Engineer: The target is a mitochondrial-like thioredoxin O1 from Pentapetalae: MTDCFTELPTTGSAENVALWSWLITGPSNIVSIESEEQFNTSLRKVQDESLPAIFYFTAVWCGPCRLLSPVIGQLSEKYPHVTTYKVDIDKEGLGNALSKLNIHSVPTLHFFQNGKKTSEVIGADVQRLKDTMEELYK

The starting design is a 69-residue minibinder: DPEIERLLREAEREIEKLPPGDPHRQRAQRDFNFVLSILEVIPEPSEEIERAIRELLREIIRSLRAASQ

A model of the two together, with the target as the first chain:
Amino acid sequence: MTDCFTELPTTGSAENVALWSWLITGPSNIVSIESEEQFNTSLRKVQDESLPAIFYFTAVWCGPCRLLSPVIGQLSEKYPHVTTYKVDIDKEGLGNALSKLNIHSVPTLHFFQNGKKTSEVIGADVQRLKDTMEELYK
Amino acid sequence: DPEIERLLREAEREIEKLPPGDPHRQRAQRDFNFVLSILEVIPEPSEEIERAIRELLREIIRSLRAASQ
Repeated sequence: MTDCFTELPTTGSAENVALWSWLITGPSNIVSIESEEQFNTSLRKVQDESLPAIFYFTAVWCGPCRLLSPVIGQLSEKYPHVTTYKVDIDKEGLGNALSKLNIHSVPTLHFFQNGKKTSEVIGADVQRLKDTMEELYK
Repeated sequence: DPEIERLLREAEREIEKLPPGDPHRQRAQRDFNFVLSILEVIPEPSEEIERAIRELLREIIRSLRAASQ
């Protein structure tokens, strides 16, 4: 077994460090939300620090979402200052947060600028996604 | 990518086999149009995107063939 990841801040069992890093962190400016607490903390950070951010609501059963995820990844490379929070709507404990945000379908994207939600894209509309990112985050 | 072009033609043929009002056809047409929009909006899609396109097109084809049974 290789211990090639002992220098990572999230190191646990050496043989599983690379797998855990992929499951937790993902691409550089995309953060996967794993709990209601993490969701609330992330949203509060965005609001309190007046940050630009995208909240991308998805589900594993959503075929178009599986294609949209790498598309968001490639488009977001132009905007490294904008964090994308990937939220799986089926994660336990998120029901109240999703209801308060009116999330009724996937994929849905909420766009924050200066800590406030300024736009949304509902459904798999790539042209509108690209145009919105260019308008808000250039 | 020649494989994506082949899959697009095959998916289009399968869509045409179902009646215009069929829910499976309507869903497949929506996903097919989504693929076309990505190819239009992203001139140089990454290998990850191309792989995901192939996967979705294959799912469309499988789903339509099952629905036409």

How does it sit?

Analyst: Every structure and binding effect here is a computational judgment from a predicted interface, not a measurement. The binder's second helix lays Phe34, Ile38 and Val41 across a hydrophobic patch around target Leu67, Val71 and Val126. In the following loop, Ile42 touches target Val71, while Glu44 and Ser46 make backbone hydrogen bonds to target Gln74. The third helix adds packing from Glu48, Ile49, Ala52 and Ile53, and a salt bridge from Glu59 to target Arg66.

Engineer: Could V41W+E59T weaken the interaction?

Analyst: Unlikely; predicted binding stays similar, so the parent sequence, our best so far, stands. Trp41 keeps target Val126 and Lys130 and trades Gln127 for Leu75 and Leu129. Thr59 loses the salt bridge, which may be dispensable or offset by the new packing.

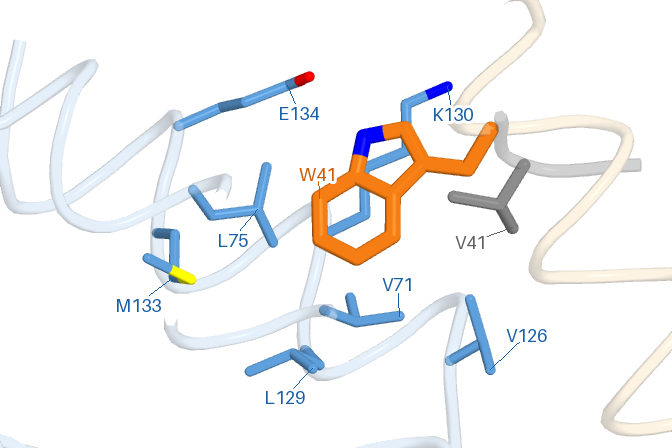
V41W near target Leu75, Val126, Leu129 and Lys130, with the old side chain gray, the new one orange and target residues blue. The close-ups each come from a single predicted structure, whose polar contacts are dashed; the discussion ignores those that don't recur across predictions.

Engineer: Briefly, I38W+I42Y and binding?

Analyst: Greatly impaired, the prediction says. Both isoleucines rested against target Val71, and the mutant has no reliable placement. Two aromatics may be too bulky there.

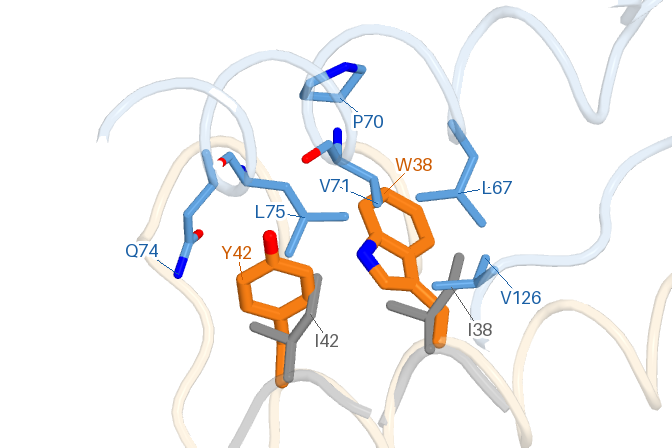
I38W+I42Y overlaid on the parent's pose, near target Leu67, Val71 and Val126.

Engineer: Is binding better after I38Y+I42Y, or not?

Analyst: It's predicted to be far worse, again without a trustworthy pose. Tyrosine is smaller than tryptophan, but still brings a ring and a hydroxyl where Ile38 met target Leu67, Val71 and Val126.

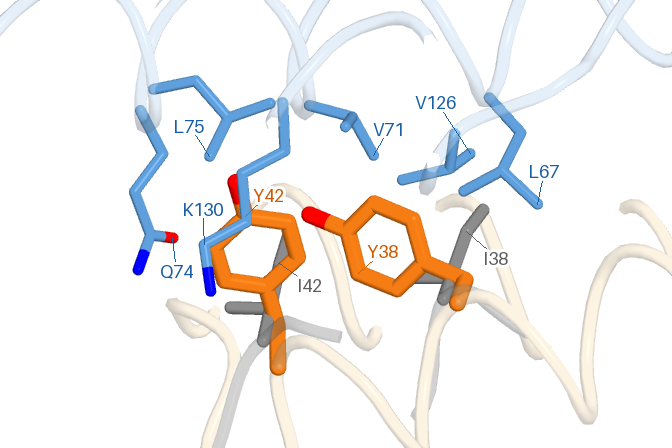
I38Y+I42Y overlaid on the parent's pose, near target Leu67, Val71 and Val126.

Engineer: Rate I38E+S46N: helps, hurts, or neutral?

Analyst: It's expected to hurt badly. Burying a charge in Ile38's hydrophobic site is a plausible cause, but the pose is too uncertain to say whether Asn46 keeps the bond to target Gln74.

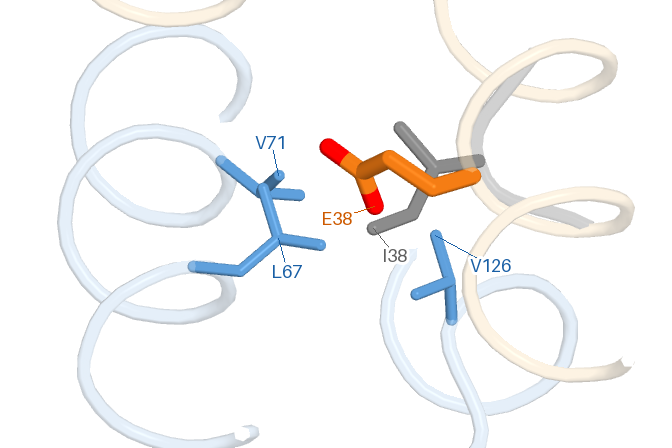
I38E overlaid on the parent's pose, near target Leu67, Val71 and Val126.

Engineer: What is the impact of L39I+R62E on binding strength?

Analyst: Predicted strength increases, and this becomes the parent sequence. Neither position 39 in the second helix nor 62 in the third touches the target consistently, before or after, so contacts don't explain the gain.

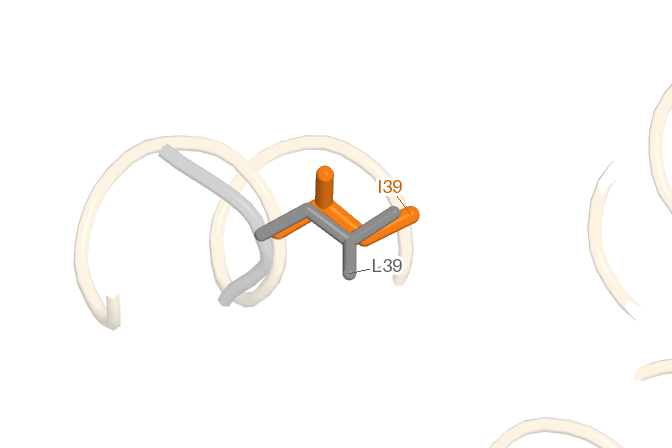
L39I, with no target residue close enough to draw.

Engineer: Does the I38F+E44Q mutant bind less well than the new parent sequence?

Analyst: Yes, far less well in the prediction, with no dependable pose. The loop's bond to target Gln74 can't be assessed, but another setback with a ring at binder position 38 suggests limited room.

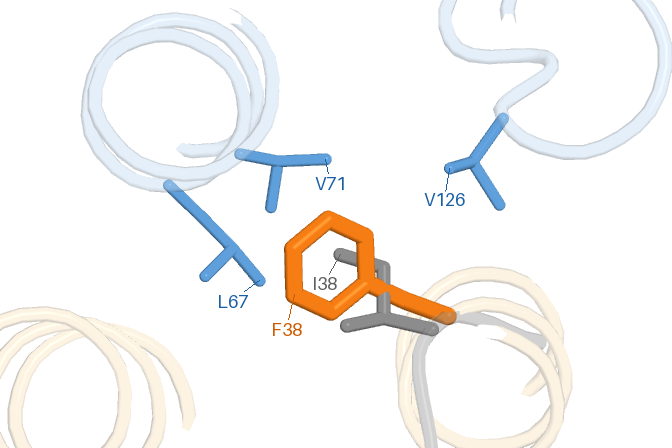
I38F overlaid on the parent's pose, near target Leu67, Val71 and Val126.

Engineer: Could D31E+I38V+E48D weaken the interaction?

Analyst: Unlikely; it's predicted to strengthen it, and all three mutations carry forward. The smaller Val38 keeps target Leu67, Val71 and Val126. Glu31, in the second helix, touches target Pro64 as Asp31 did, while the shortened Asp48 only grazes target Pro70. Valine may fit more comfortably, but its effect isn't isolated.

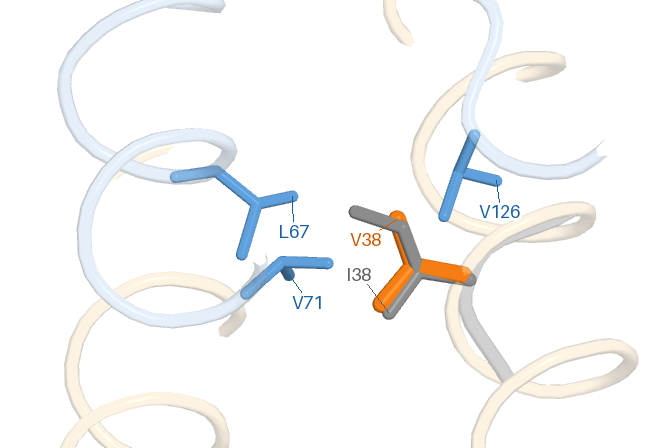
I38V beside target Leu67, Val71 and Val126.

Engineer: Briefly, E31D+I53R and binding?

Analyst: A predicted improvement, giving the next parent sequence. The restored Asp31 still meets target Pro64, and Arg53 lies against target Leu67 as isoleucine did, presumably using its hydrocarbon stem. With the same partners, the reason for the gain is unclear.

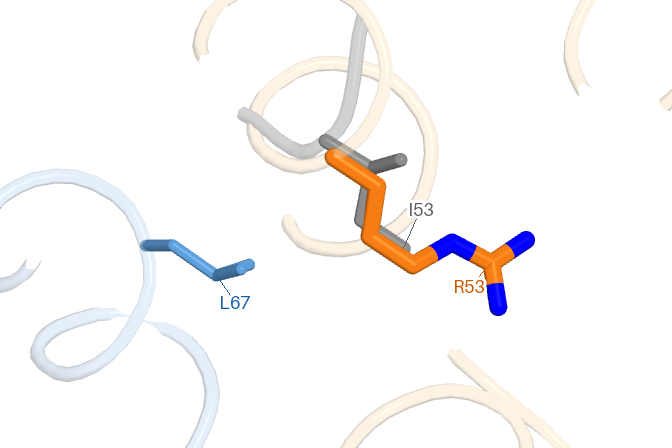
I53R beside target Leu67.

Engineer: Is binding better after L56F+S63F?

Analyst: Not better; it's computed as about the same, so neither is kept. In the third helix, Leu56 touched target Gly63 and Leu67, and Phe56 exchanges the latter for Pro64, perhaps an even trade. Binder position 63 makes no lasting contact either way.

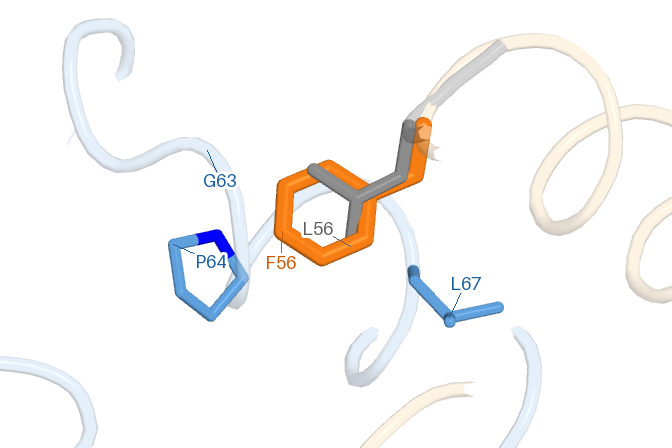
L56F beside target Gly63, Pro64 and Leu67.

Engineer: Does A52V+E59L help, hurt, or do neither?

Analyst: It's predicted to hurt greatly. Val52 adds target Arg66 to its Leu67 contact, but Leu59 loses the salt bridge and binder Leu56 leaves target Gly63. Binder Glu55 takes over the bridge, and an earlier mutant tolerated losing Glu59, so crowding at position 52 is a reasonable suspect.

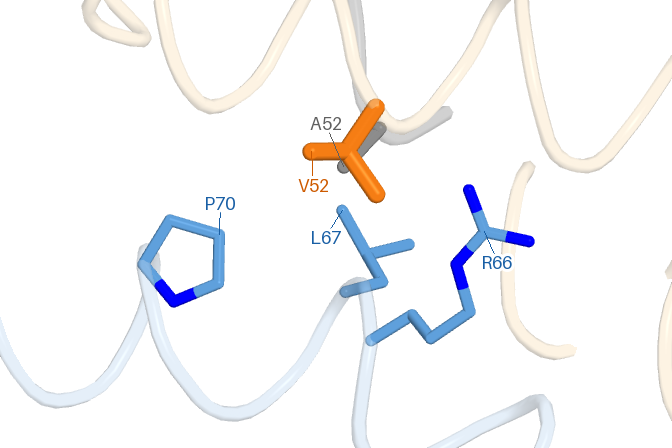
A52V beside target Arg66, Leu67 and Pro70.

Engineer: How does V38A+I49A affect binding strength?

Analyst: Predicted strength drops sharply. Ala38 reaches only target Leu67. Ala49 loses target Val71 and merely brushes Pro70 and Gln74, while binder Phe34 loses target Leu68. The alanines seem too small to cover the patch.

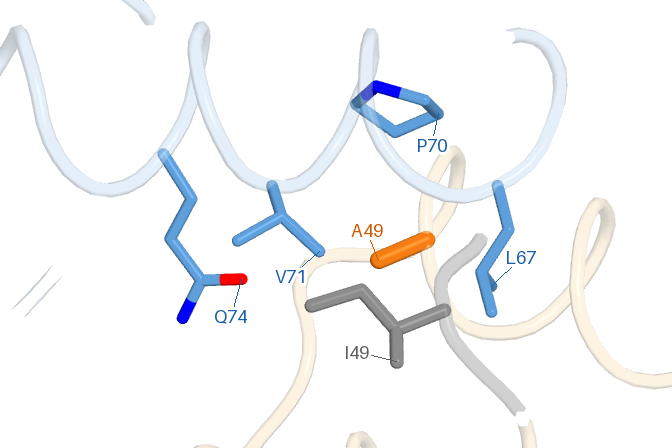
I49A beside target Leu67, Pro70, Val71 and Gln74.

Engineer: Does V41F+E44D+D48E bind less well than the parent sequence?

Analyst: No, about as well in the prediction, and the parent stays. Phe41 gives up packing with target Val126 and Lys130, but keeps Gln127 and gains a backbone hydrogen bond to Lys130. Asp44 retains the backbone bond to target Gln74, and Glu48 regains target Pro70. Binder Ile42 now reaches target Val126, possibly compensating.

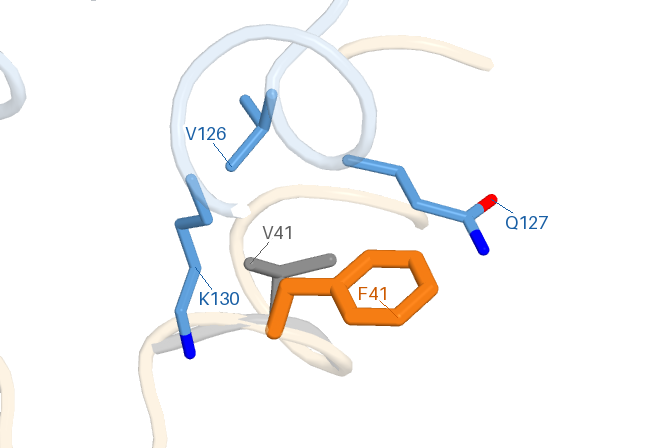
V41F beside target Val126, Gln127 and Lys130.

Engineer: Could I42Q+L56V weaken the interaction?

Analyst: Yes, severe weakening is predicted, and the binder can't be placed reliably. Gln42 puts a polar group where isoleucine met target Val71 and Leu75, and Val56 may be too short for target Gly63 and Leu67. Either could be responsible.

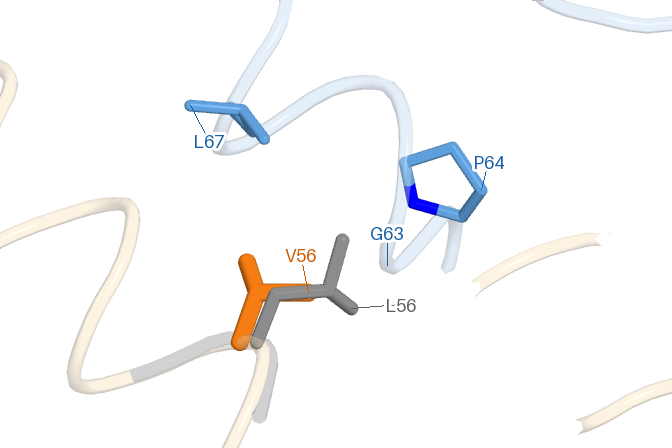
L56V overlaid on the parent's pose, near target Gly63, Pro64 and Leu67.

Engineer: In brief, A52Y+R53M and binding?

Analyst: Heavily impaired, as modelled. Tyr52 spreads from target Leu67 onto Arg66 and Pro70, and Met53 keeps target Leu67. However, binder Val38 loses target Val126, and binder Leu56 loses target Gly63 and Leu67. The ring may be propping the helices away from the surface.

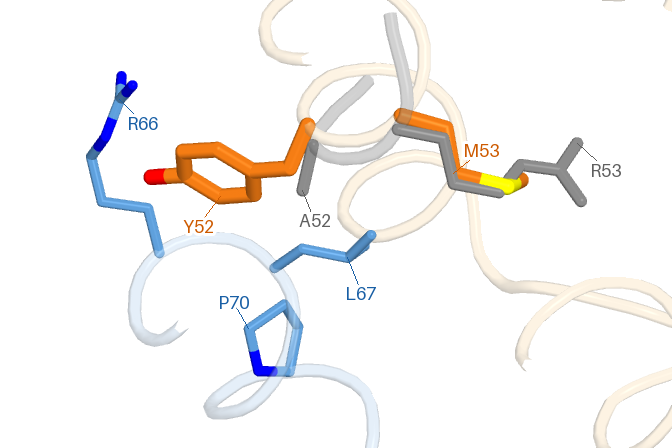
A52Y+R53M beside target Arg66, Leu67 and Pro70.

Engineer: Is binding better after V41I+I49F, or not?

Analyst: It's computed to be much worse. Phe49 keeps target Pro70 but leaves Val71 and Gln74 for Leu67. Ile41 shifts from target Gln127 and Lys130 toward Val71, Gln74 and Leu75, and binder Val38 loses target Leu67 and Val126. The added bulk appears to displace the central packing.

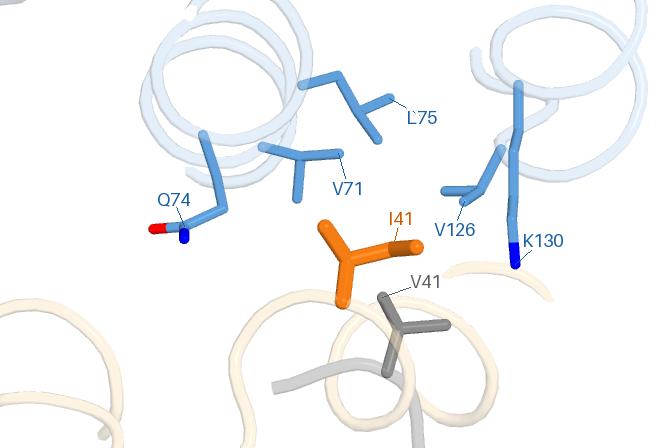
V41I near target Val71, Gln74, Leu75 and Val126, with the old binder overlaid on the new pose.

Engineer: Rate F34M+I42P: helps, hurts, or neutral?

Analyst: It's expected to hurt severely, and no convincing pose emerges. Met34 removes a ring that spanned target Pro64, Leu67, Leu68, Ala124 and Val126, while Pro42 may distort the binder's loop. Their effects can't be separated.

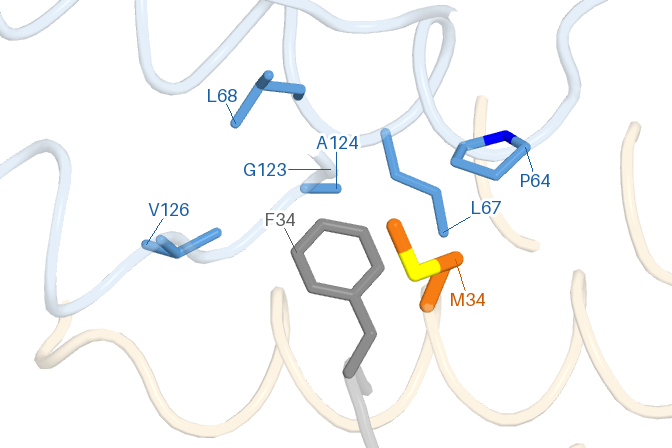
F34M beside target Pro64, Leu67, Leu68, Ala124 and Val126.

Engineer: Which design is best overall?

Analyst: The one carrying I38V+L39I+E48D+I53R+R62E, predicted with a confident interface to bind far better than the start: DPEIERLLREAEREIEKLPPGDPHRQRAQRDFNFVLSVIEVIPEPSEDIERARRELLREIIESLRAASQ

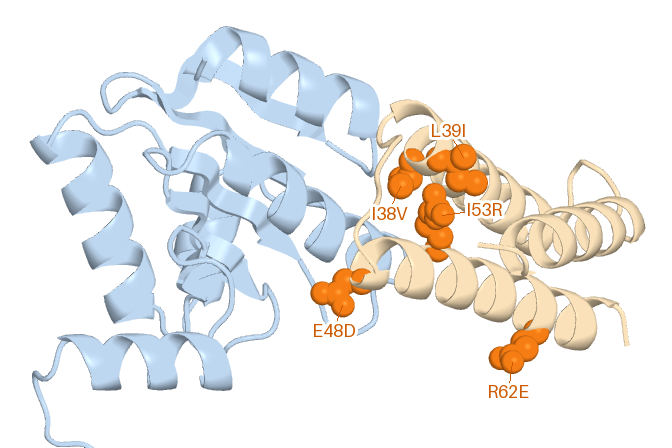
The final complex, with the target pale blue, the binder pale orange and side chains that differ from the start as orange spheres.

Engineer: What does this target want from a binder?

Analyst: The predictions favor closely fitted hydrophobic cover over target Leu67, Val71 and Val126. On the binder, that means aromatic Phe34, compact branched Val38, aliphatic Ile42 and Ile49, small Ala52, and leucine or possibly phenylalanine at 56. Backbone bonds to target Gln74 and a salt bridge to target Arg66 border that core. Binder position 41 can accept aromatics, and 53 accommodates arginine.

The predictions disfavor rings or a negative charge at 38, alanines at 38 and 49 together, extra bulk at 49 or 52, and tyrosine, glutamine or proline at 42. Because every mutant combines mutations, these preferences remain inferences.